# Minibinder design against a hemerythrin-like protein

The target is a hemerythrin-like domain-containing protein from a Gammaproteobacteria bacterium, and the binder is a 93-residue minibinder.

Target sequence: MSKYELPVLSASDMPRVAFESMNDTHFEELELINKLGASLLEGLQDKHFYDDISDKLSLWVEHTREHFANENQLMENCSFPALAVHSGEHQRVIEQLEKIQAQWLDQHQVEPLAEYVFNDWVAWFDQHVNTMDMMTAQYLSQVFPESET

Starting binder: MEVKEGFELLKERVEGDELLSEVLEELYEIVEIDDVEEAKEKVEEVKEKIKEIEEKEERLLFNMLAEYVKLYLDGFSEEVLAEVLKGIAEHFQ

Folding the sequences together gives this model.
């Protein structure tokens, strides 16, 4: 039995917030992280998946940068009172992702990357969305009514 | 900035509002409680008082503070809670 199981994060376990565009972005991240997880499980057994891991990791890191930049911009646009704390946490995680990506590219060690993706990031994401994102989304929903499509 | 200084700053900024001052004082007392489970139970009691705050934005900010107190009790750094206190205090300037 693999010590890592797919999905990395199931859609039914993903926390939702009061601002729908943030939920949309979080679901996109869910799709990317689950594809990366699948490549990591293959890479535990077969180094021919290492290029695929690198590609999927790059897509996920790039999406996360854009995800956080968009949330930071929303907070800036409404002068959100806890912007510094929330954006600071985004910066901390981006630096962490960049470090993990650099370590992967340098060492090609699947296990440390899988441990981060399946355990550390999932725990962080759940807590972050249920705390900082929840409060930000509640504030945004009062200031920026979601547009009807 | 230390958590104590953050609470003192916010207490000054809400001076004159009895409910906000009461909520803030109770949260300040809670961060000193050694038993994390007891402290978290008291946070939930304070959250019931926060529902009584009539101004919606103030209610949201104090709910946010209560959640960050719980994160602090779970081991998040003192600096995180202190920055949240500072950010909320700037709202009341």
């Amino acid at each position: 039995m693999s010590k890592y199981e797919l999905p990395v994060l199931s859609a039914s376990d993903m926390p939702r917030v009061a601002f729908e565009s943030m939920n949309d972005t979080h679901f996109e991240e869910l799709e990317l992280i689950n594809k990366l997880g699948a490549s990591l499980l293959e890479g535990l057994q077969d180094k021919h998946f290492y290029d695929d891991i690198s590609d999927k990791l790059s897509l996920w890191v790039e999406h996360t940068r854009e995800h956080f930049a968009n949330e930071n911009q929303l907070m800036e646009n409404c002068s959100f009172p806890a912007l510094a704390v929330h954006s600071g946490e985004h910066q901390r995680v981006i630096e962490q992702l960049e470090k993990i990506q650099a370590q992967w590219l340098d060492q090609h060690q699947v296990e440390p990357l899988a441990e981060y993706v399946f355990n550390d990031w999932v725990a962080w994401f759940d807590q972050h969305v249920n705390t900082m994102d929840m409060m930000t989304a509640q504030y945004l929903s009062q200031v920026f009514p979601e547009s009807e499509t | 900035m230390e958590v104590k200084e953050g609470f003192e700053l916010l207490k000054e900024r809400v001076e004159g509002d009895e409910l906000l001052s009461e909520v803030l004082e109770e949260l300040y007392e809670i961060v000193e409680i050694d038993d994390v489970e007891e402290a978290k139970e008291k946070v939930e009691e304070v959250k019931e008082k926060i529902k009584e705050i009539e101004e919606k934005e103030e209610r949201l900010l104090f709910n946010m503070l209560a959640e960050y107190v719980k994160l602090y009790l779970d081991g998040f750094s003192e600096e995180v809670l202190a920055e949240v206190l500072k950010g909320i205090a700037e709202h009341f300037q």

The site on the target spans a loop and its flanking helices, from C78 to H86, and a helical stretch from Q127 to Q142. The starting binder meets it with helix 4 (L60, L61, M64, L71), loop residue F76 and helix 5 (V80, E83, H91).

All structures and mutation effects here are computed predictions, not measurements. Each candidate carries mutations in the binder and is compared with the parent sequence, the best design so far.

## E57M

E57M leaves predicted affinity about the same. In helix 4, glutamate only grazes target Y139, whereas methionine rests against it. The added nonpolar contact brings no evident benefit, and E57 stays.

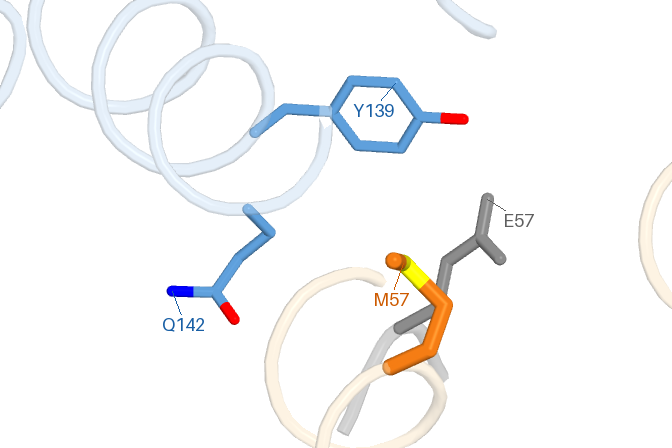
E57M near target Y139 and Q142, with the old side chain in gray, the new one in orange and target residues in blue. The close-ups each come from a single predicted structure, whose polar contacts are dashed; only those that persist from model to model count as bonds in the text.

## M64Y

The predicted effect of M64Y is negative. Methionine sits against target F80, but with tyrosine the complex cannot be modelled reliably. A rigid, bulky ring may not fit this space, and the mutation is dropped.

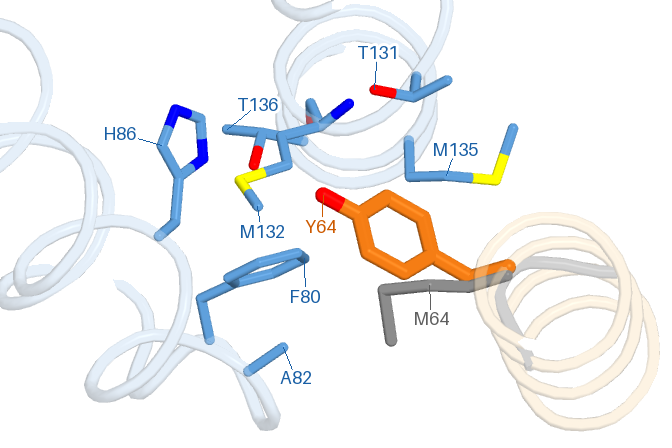
M64Y laid onto the parent's pose, among target F80, A82, H86, M132 and M135.

## M64I

M64I outperforms the parent sequence in silico and is carried forward. Isoleucine keeps the contact with target F80 and adds P81 and Y139. Its compact, branched shape probably suits this hydrophobic patch better than a flexible methionine.

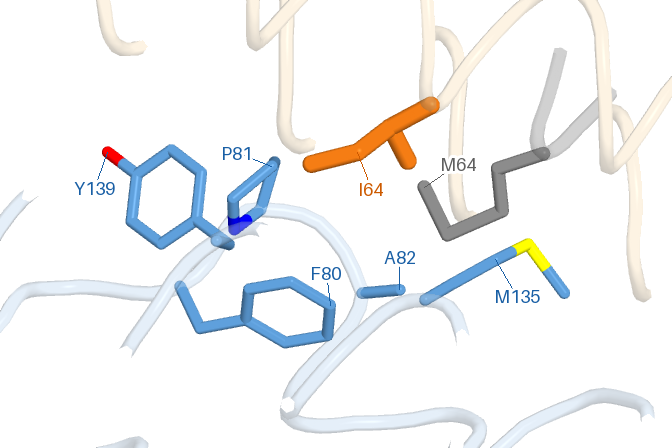
M64I with target F80, P81, M135 and Y139.

## E67Q

E67Q is neutral in silico and is not kept. Both side chains lie against target M135, which suggests that removing the charge achieves little while the residue remains long and polar.

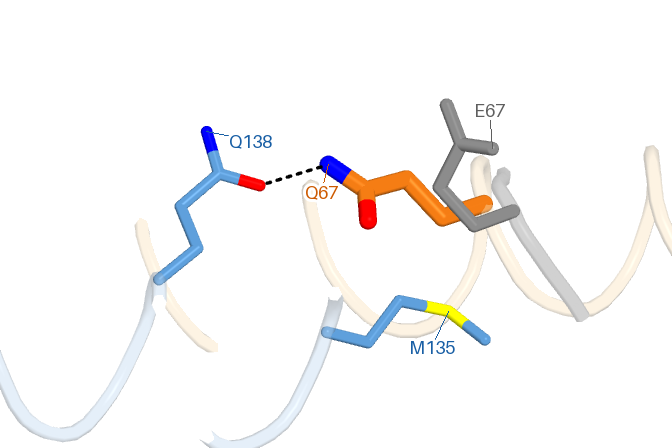
E67Q beside target M135 and Q138.

## E57H/L60K

This candidate is predicted to bind much more weakly and is discarded. In the parent, E57 brushes target Y139 and L60 packs against Y139 and Q142; the candidate yields no dependable model of the complex. Replacing a packed leucine with a charged lysine is a plausible cause, but neither mutation is tested alone.

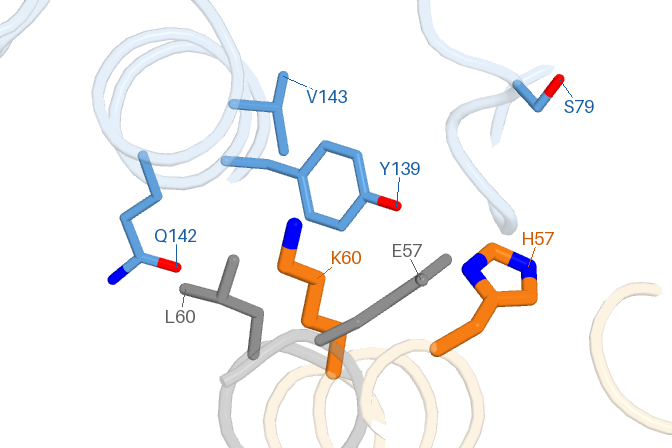
E57H/L60K near target S79, Y139, Q142 and V143.

## N63Q/H91K

Predicted affinity is much higher with N63Q/H91K, and both mutations enter the parent sequence. N63 has no stable contact, while Q63 just reaches target M135 and Q138. H91 hydrogen-bonds to the backbone of target S79 and touches P81. Lysine gives up the P81 contact, keeps the S79 bond and adds hydrogen bonds to the C78 backbone and Y139.

Elsewhere, binder E57 hydrogen-bonds to target Y139, L60 gains Q138 and Y68 gains M132, while I64 loses P81 and Y139. Lysine's flexible reach and amine suit exposed backbone carbonyls, although the gain can only be credited to the pair.

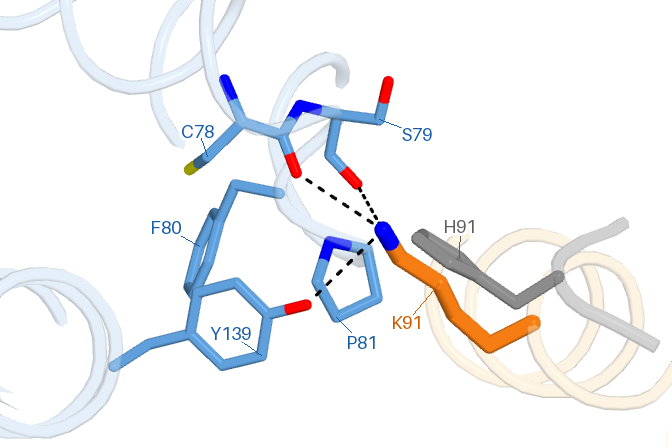
H91K with target C78, S79, P81 and Y139.

## I64M

Reverting with I64M underperforms in silico, so isoleucine stays. Methionine keeps target F80 but trades M135 for P81. Binder F76 gains target Q127, while I88 loses P81 and K91 loses its bond to Y139. Position 64 thus appears to influence how neighboring helix 5 sits.

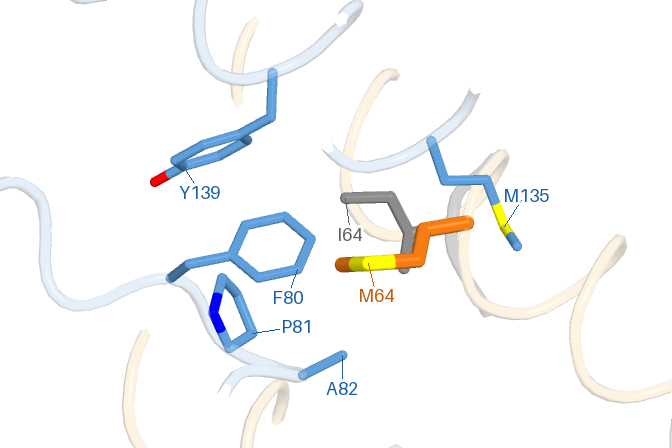
I64M among target F80, P81, M135 and Y139.

## Y68W/F76V

Y68W/F76V has a strongly negative predicted effect and is set aside. Tryptophan retains tyrosine's contacts with target A82, V85 and M132 and adds M135, and binder E83 gains target A84. Valine, however, loses the contact F76 makes with M132. Crowding at 68, lost packing at 76, or both could be responsible.

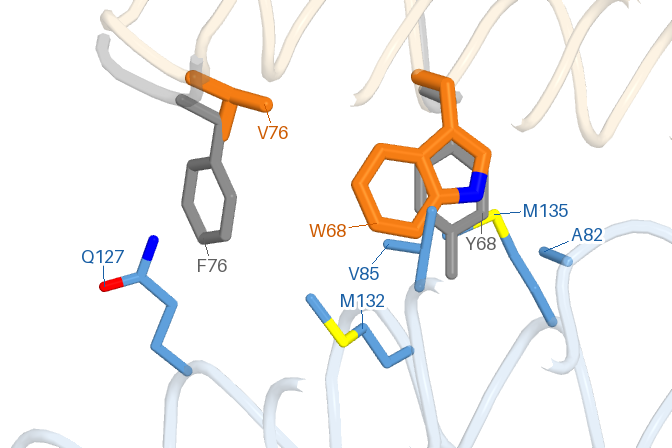
Y68W/F76V with target A82, V85, Q127, M132 and M135.

## F76K

With F76K, predicted affinity is essentially unchanged, and the parent keeps F76. The loop residue exchanges packing on target M132 for a salt bridge with target E89. The ionic contact may roughly compensate for the hydrophobic one.

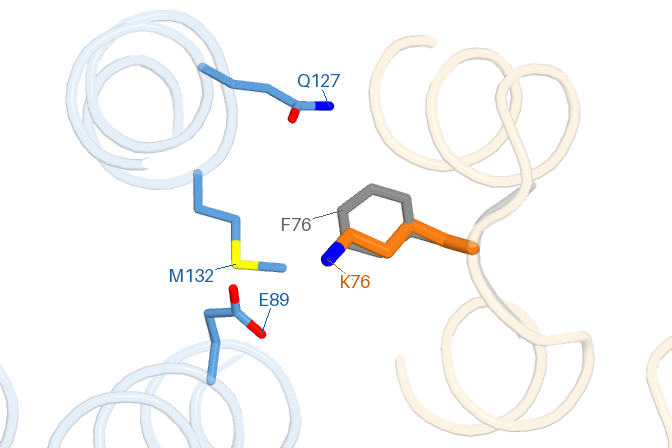
F76K near target E89, Q127 and M132.

## E67V

The E67V candidate is predicted to bind more tightly and becomes the parent sequence. Valine keeps target M135 and adds T131. Binder L71 gains target Q127 and M132, and F76 gains E89, while I88 loses P81 and K91 loses its C78 bond and its packing on S79. Since glutamine makes no difference here, the benefit probably comes from a short, nonpolar side chain rather than from charge removal alone.

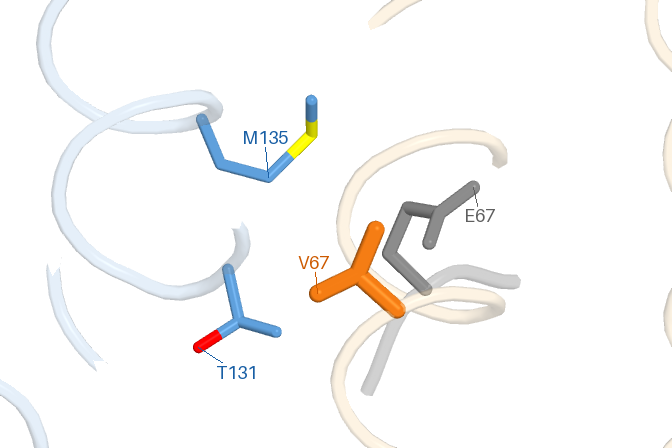
E67V against target T131 and M135.

## V67I/I88F

Predicted affinity is far lower for V67I/I88F, which is not retained. I67 keeps target M135 but loses T131, while F88 packs against target P81, which I88 only skims. Binder E57 and L61 gain target Y139 and Y68 gains M135, but L71 loses Q127 and M132, and F76 loses E89. The added bulk may shift the binder, though the two mutations cannot be separated.

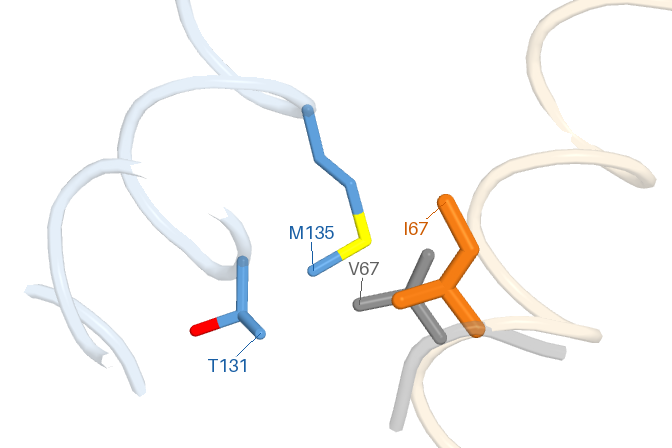
V67I beside target T131 and M135.

## F76L

F76L has a negative predicted effect, and the parent is unchanged. Phenylalanine contacts target E89 and M132, whereas leucine finds no stable partner, and binder L71 loses target Q127. In this background, leucine seems to give up the ring's packing with nothing in return.

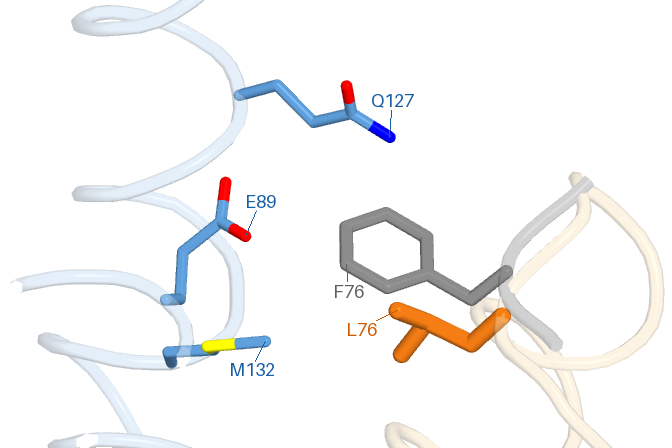
F76L near target E89, Q127 and M132.

## Q63I/F76L/E83L

This combination underperforms by a wide margin in silico and is dropped. I63 packs against target M135, which Q63 only grazes. L76 again loses target E89 and M132, and L83 brushes P81 and V85 where glutamate brushes A84 and V85.

Binder I88 regains target P81, and K91 recovers its C78 bond and S79 packing but loses P81; L71 loses Q127. F76L probably contributes, but the contacts do not explain the size of the drop.

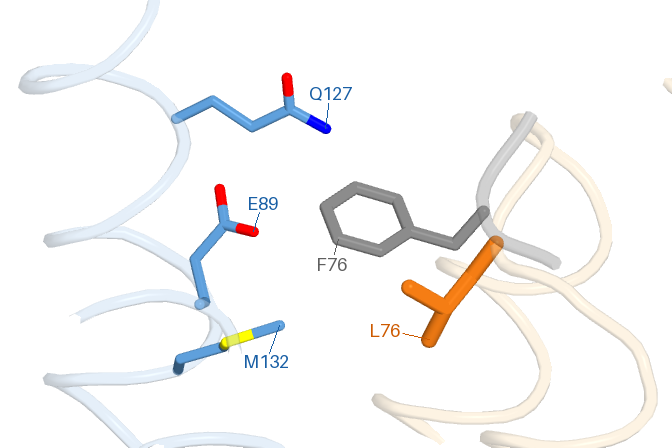
F76L, from the triple mutant, with target E89, Q127 and M132.

## L61G/I64V/V80M

L61G/I64V/V80M performs on a par with the parent in silico and is not adopted. Glycine loses leucine's contact with target P81. V64, branched like isoleucine, keeps target F80 and M135 and adds Y139, while M80 touches target V85 as valine does.

Binder K56 gains a hydrogen bond to the target Q142 backbone, Q63 packs on M135 and E83 on A84. Meanwhile, L60 loses Q138, V67 loses T131 and L71 loses Q127. These gains and losses may cancel.

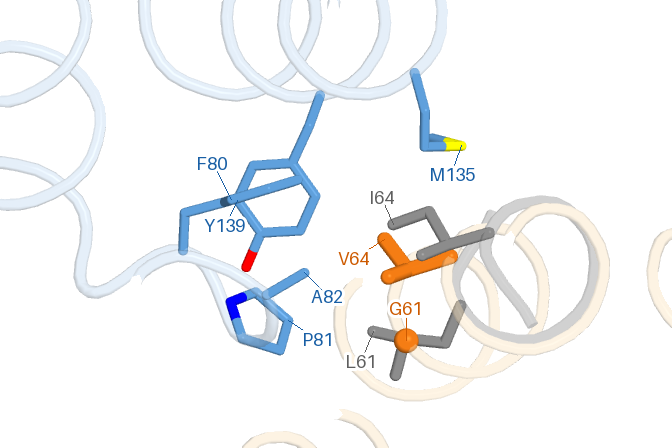
L61G/I64V with target F80, P81, M135 and Y139.

## L71S

With L71S, the binder is predicted to bind far more weakly, so leucine stays. L71 spans target Q127, T131 and M132, and serine holds none of them. Binder V67 also loses target T131 and K91 loses P81, though I88 gains it. A small polar residue appears unable to replace this hydrophobic anchor.

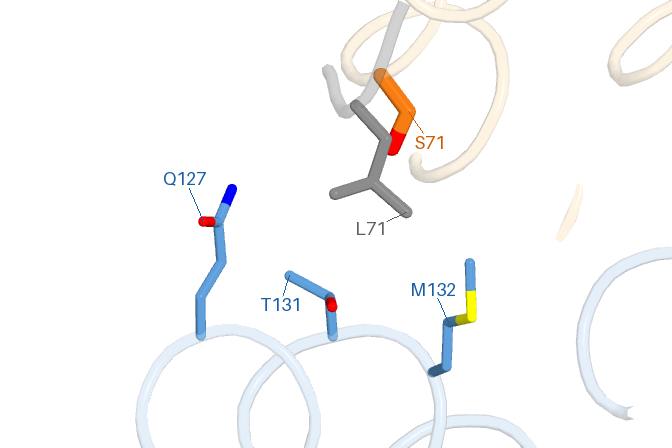
L71S facing target Q127, T131 and M132.

## V69T/F76L/V80G

The predicted effect of V69T/F76L/V80G is positive, and all three mutations are carried forward. Position 69 has no stable target contact before or after. L76 gives up target E89 and M132 but now packs against V85, which G80 only grazes. Binder V84 gains target A82 and I88 gains P81, while L71 loses Q127.

Since F76L alone is unfavorable, its effect seems to depend on context. Removing the side chain at 80 may let leucine reach target V85, but no candidate isolates this.

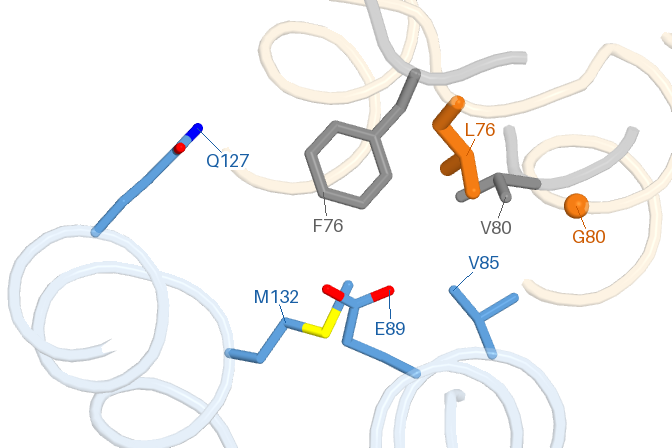
F76L/V80G around target V85, E89 and M132.

## E57L/V67E

E57L/V67E gives much lower predicted affinity and is discarded. In the parent, E57 lightly touches target Y139 and Q142, and V67 packs against T131 and M135; the candidate's placement is too uncertain to assign contacts. Restoring glutamate undoes a favorable mutation, but earlier designs accommodate E67, so E57L or the changed background may also matter.

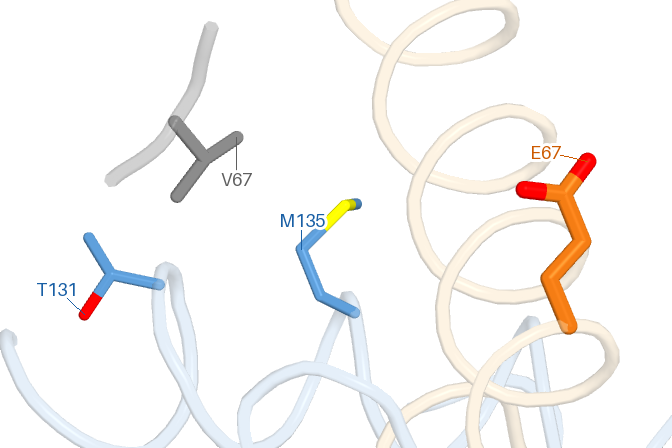
V67E laid onto the parent's pose, beside target T131 and M135.

## Final design

The best design is the V69T/F76L/V80G candidate, which carries N63Q/M64I/E67V/V69T/F76L/V80G/H91K relative to the start. Its interface is modelled confidently, and its predicted affinity is much higher than the starting binder's.

Final binder: MEVKEGFELLKERVEGDELLSEVLEELYEIVEIDDVEEAKEKVEEVKEKIKEIEEKEERLLFQILAVYTKLYLDGLSEEGLAEVLKGIAEKFQ

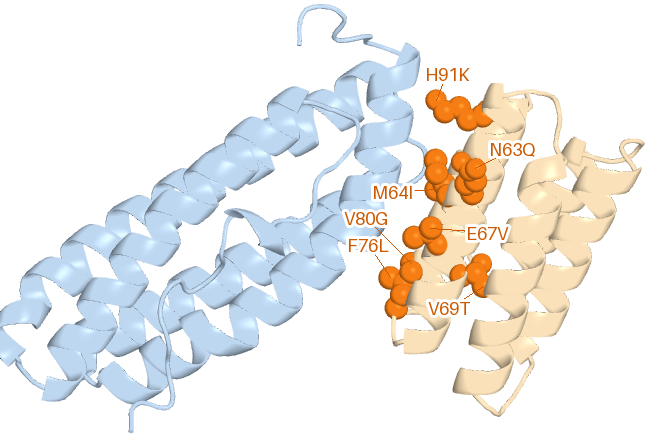
The final complex, with the target in pale blue, the binder in pale orange and the side chains that differ from the start as orange spheres.

## What the target wants from a binder

The predictions favor a largely hydrophobic face on helix 4, with closely matched side-chain sizes. Branched I64 sits against target F80 and M135, small V67 against T131 and M135, and the larger L71 against T131 and M132; single mutations support all three. Binder Y68 covers target A82, V85 and M132, while L60 covers Q138, Y139 and Q142, with K56 also on Q142.

On helix 5, nonpolar V84 meets target A82 and V85, and I88 meets P81. K91, favored together with Q63, donates hydrogen bonds to the target S79 backbone and Y139. Loop position 76 depends on context: phenylalanine and lysine do about equally well, and leucine is favored only alongside T69 and G80.

The predictions argue against tyrosine or methionine at binder position 64, serine at 71 and glutamate at 67. Lysine at 60 and bulkier residues at 67, 68 and 88 also warrant caution, though that evidence includes combined mutations. An extra contact alone does not reliably raise predicted affinity.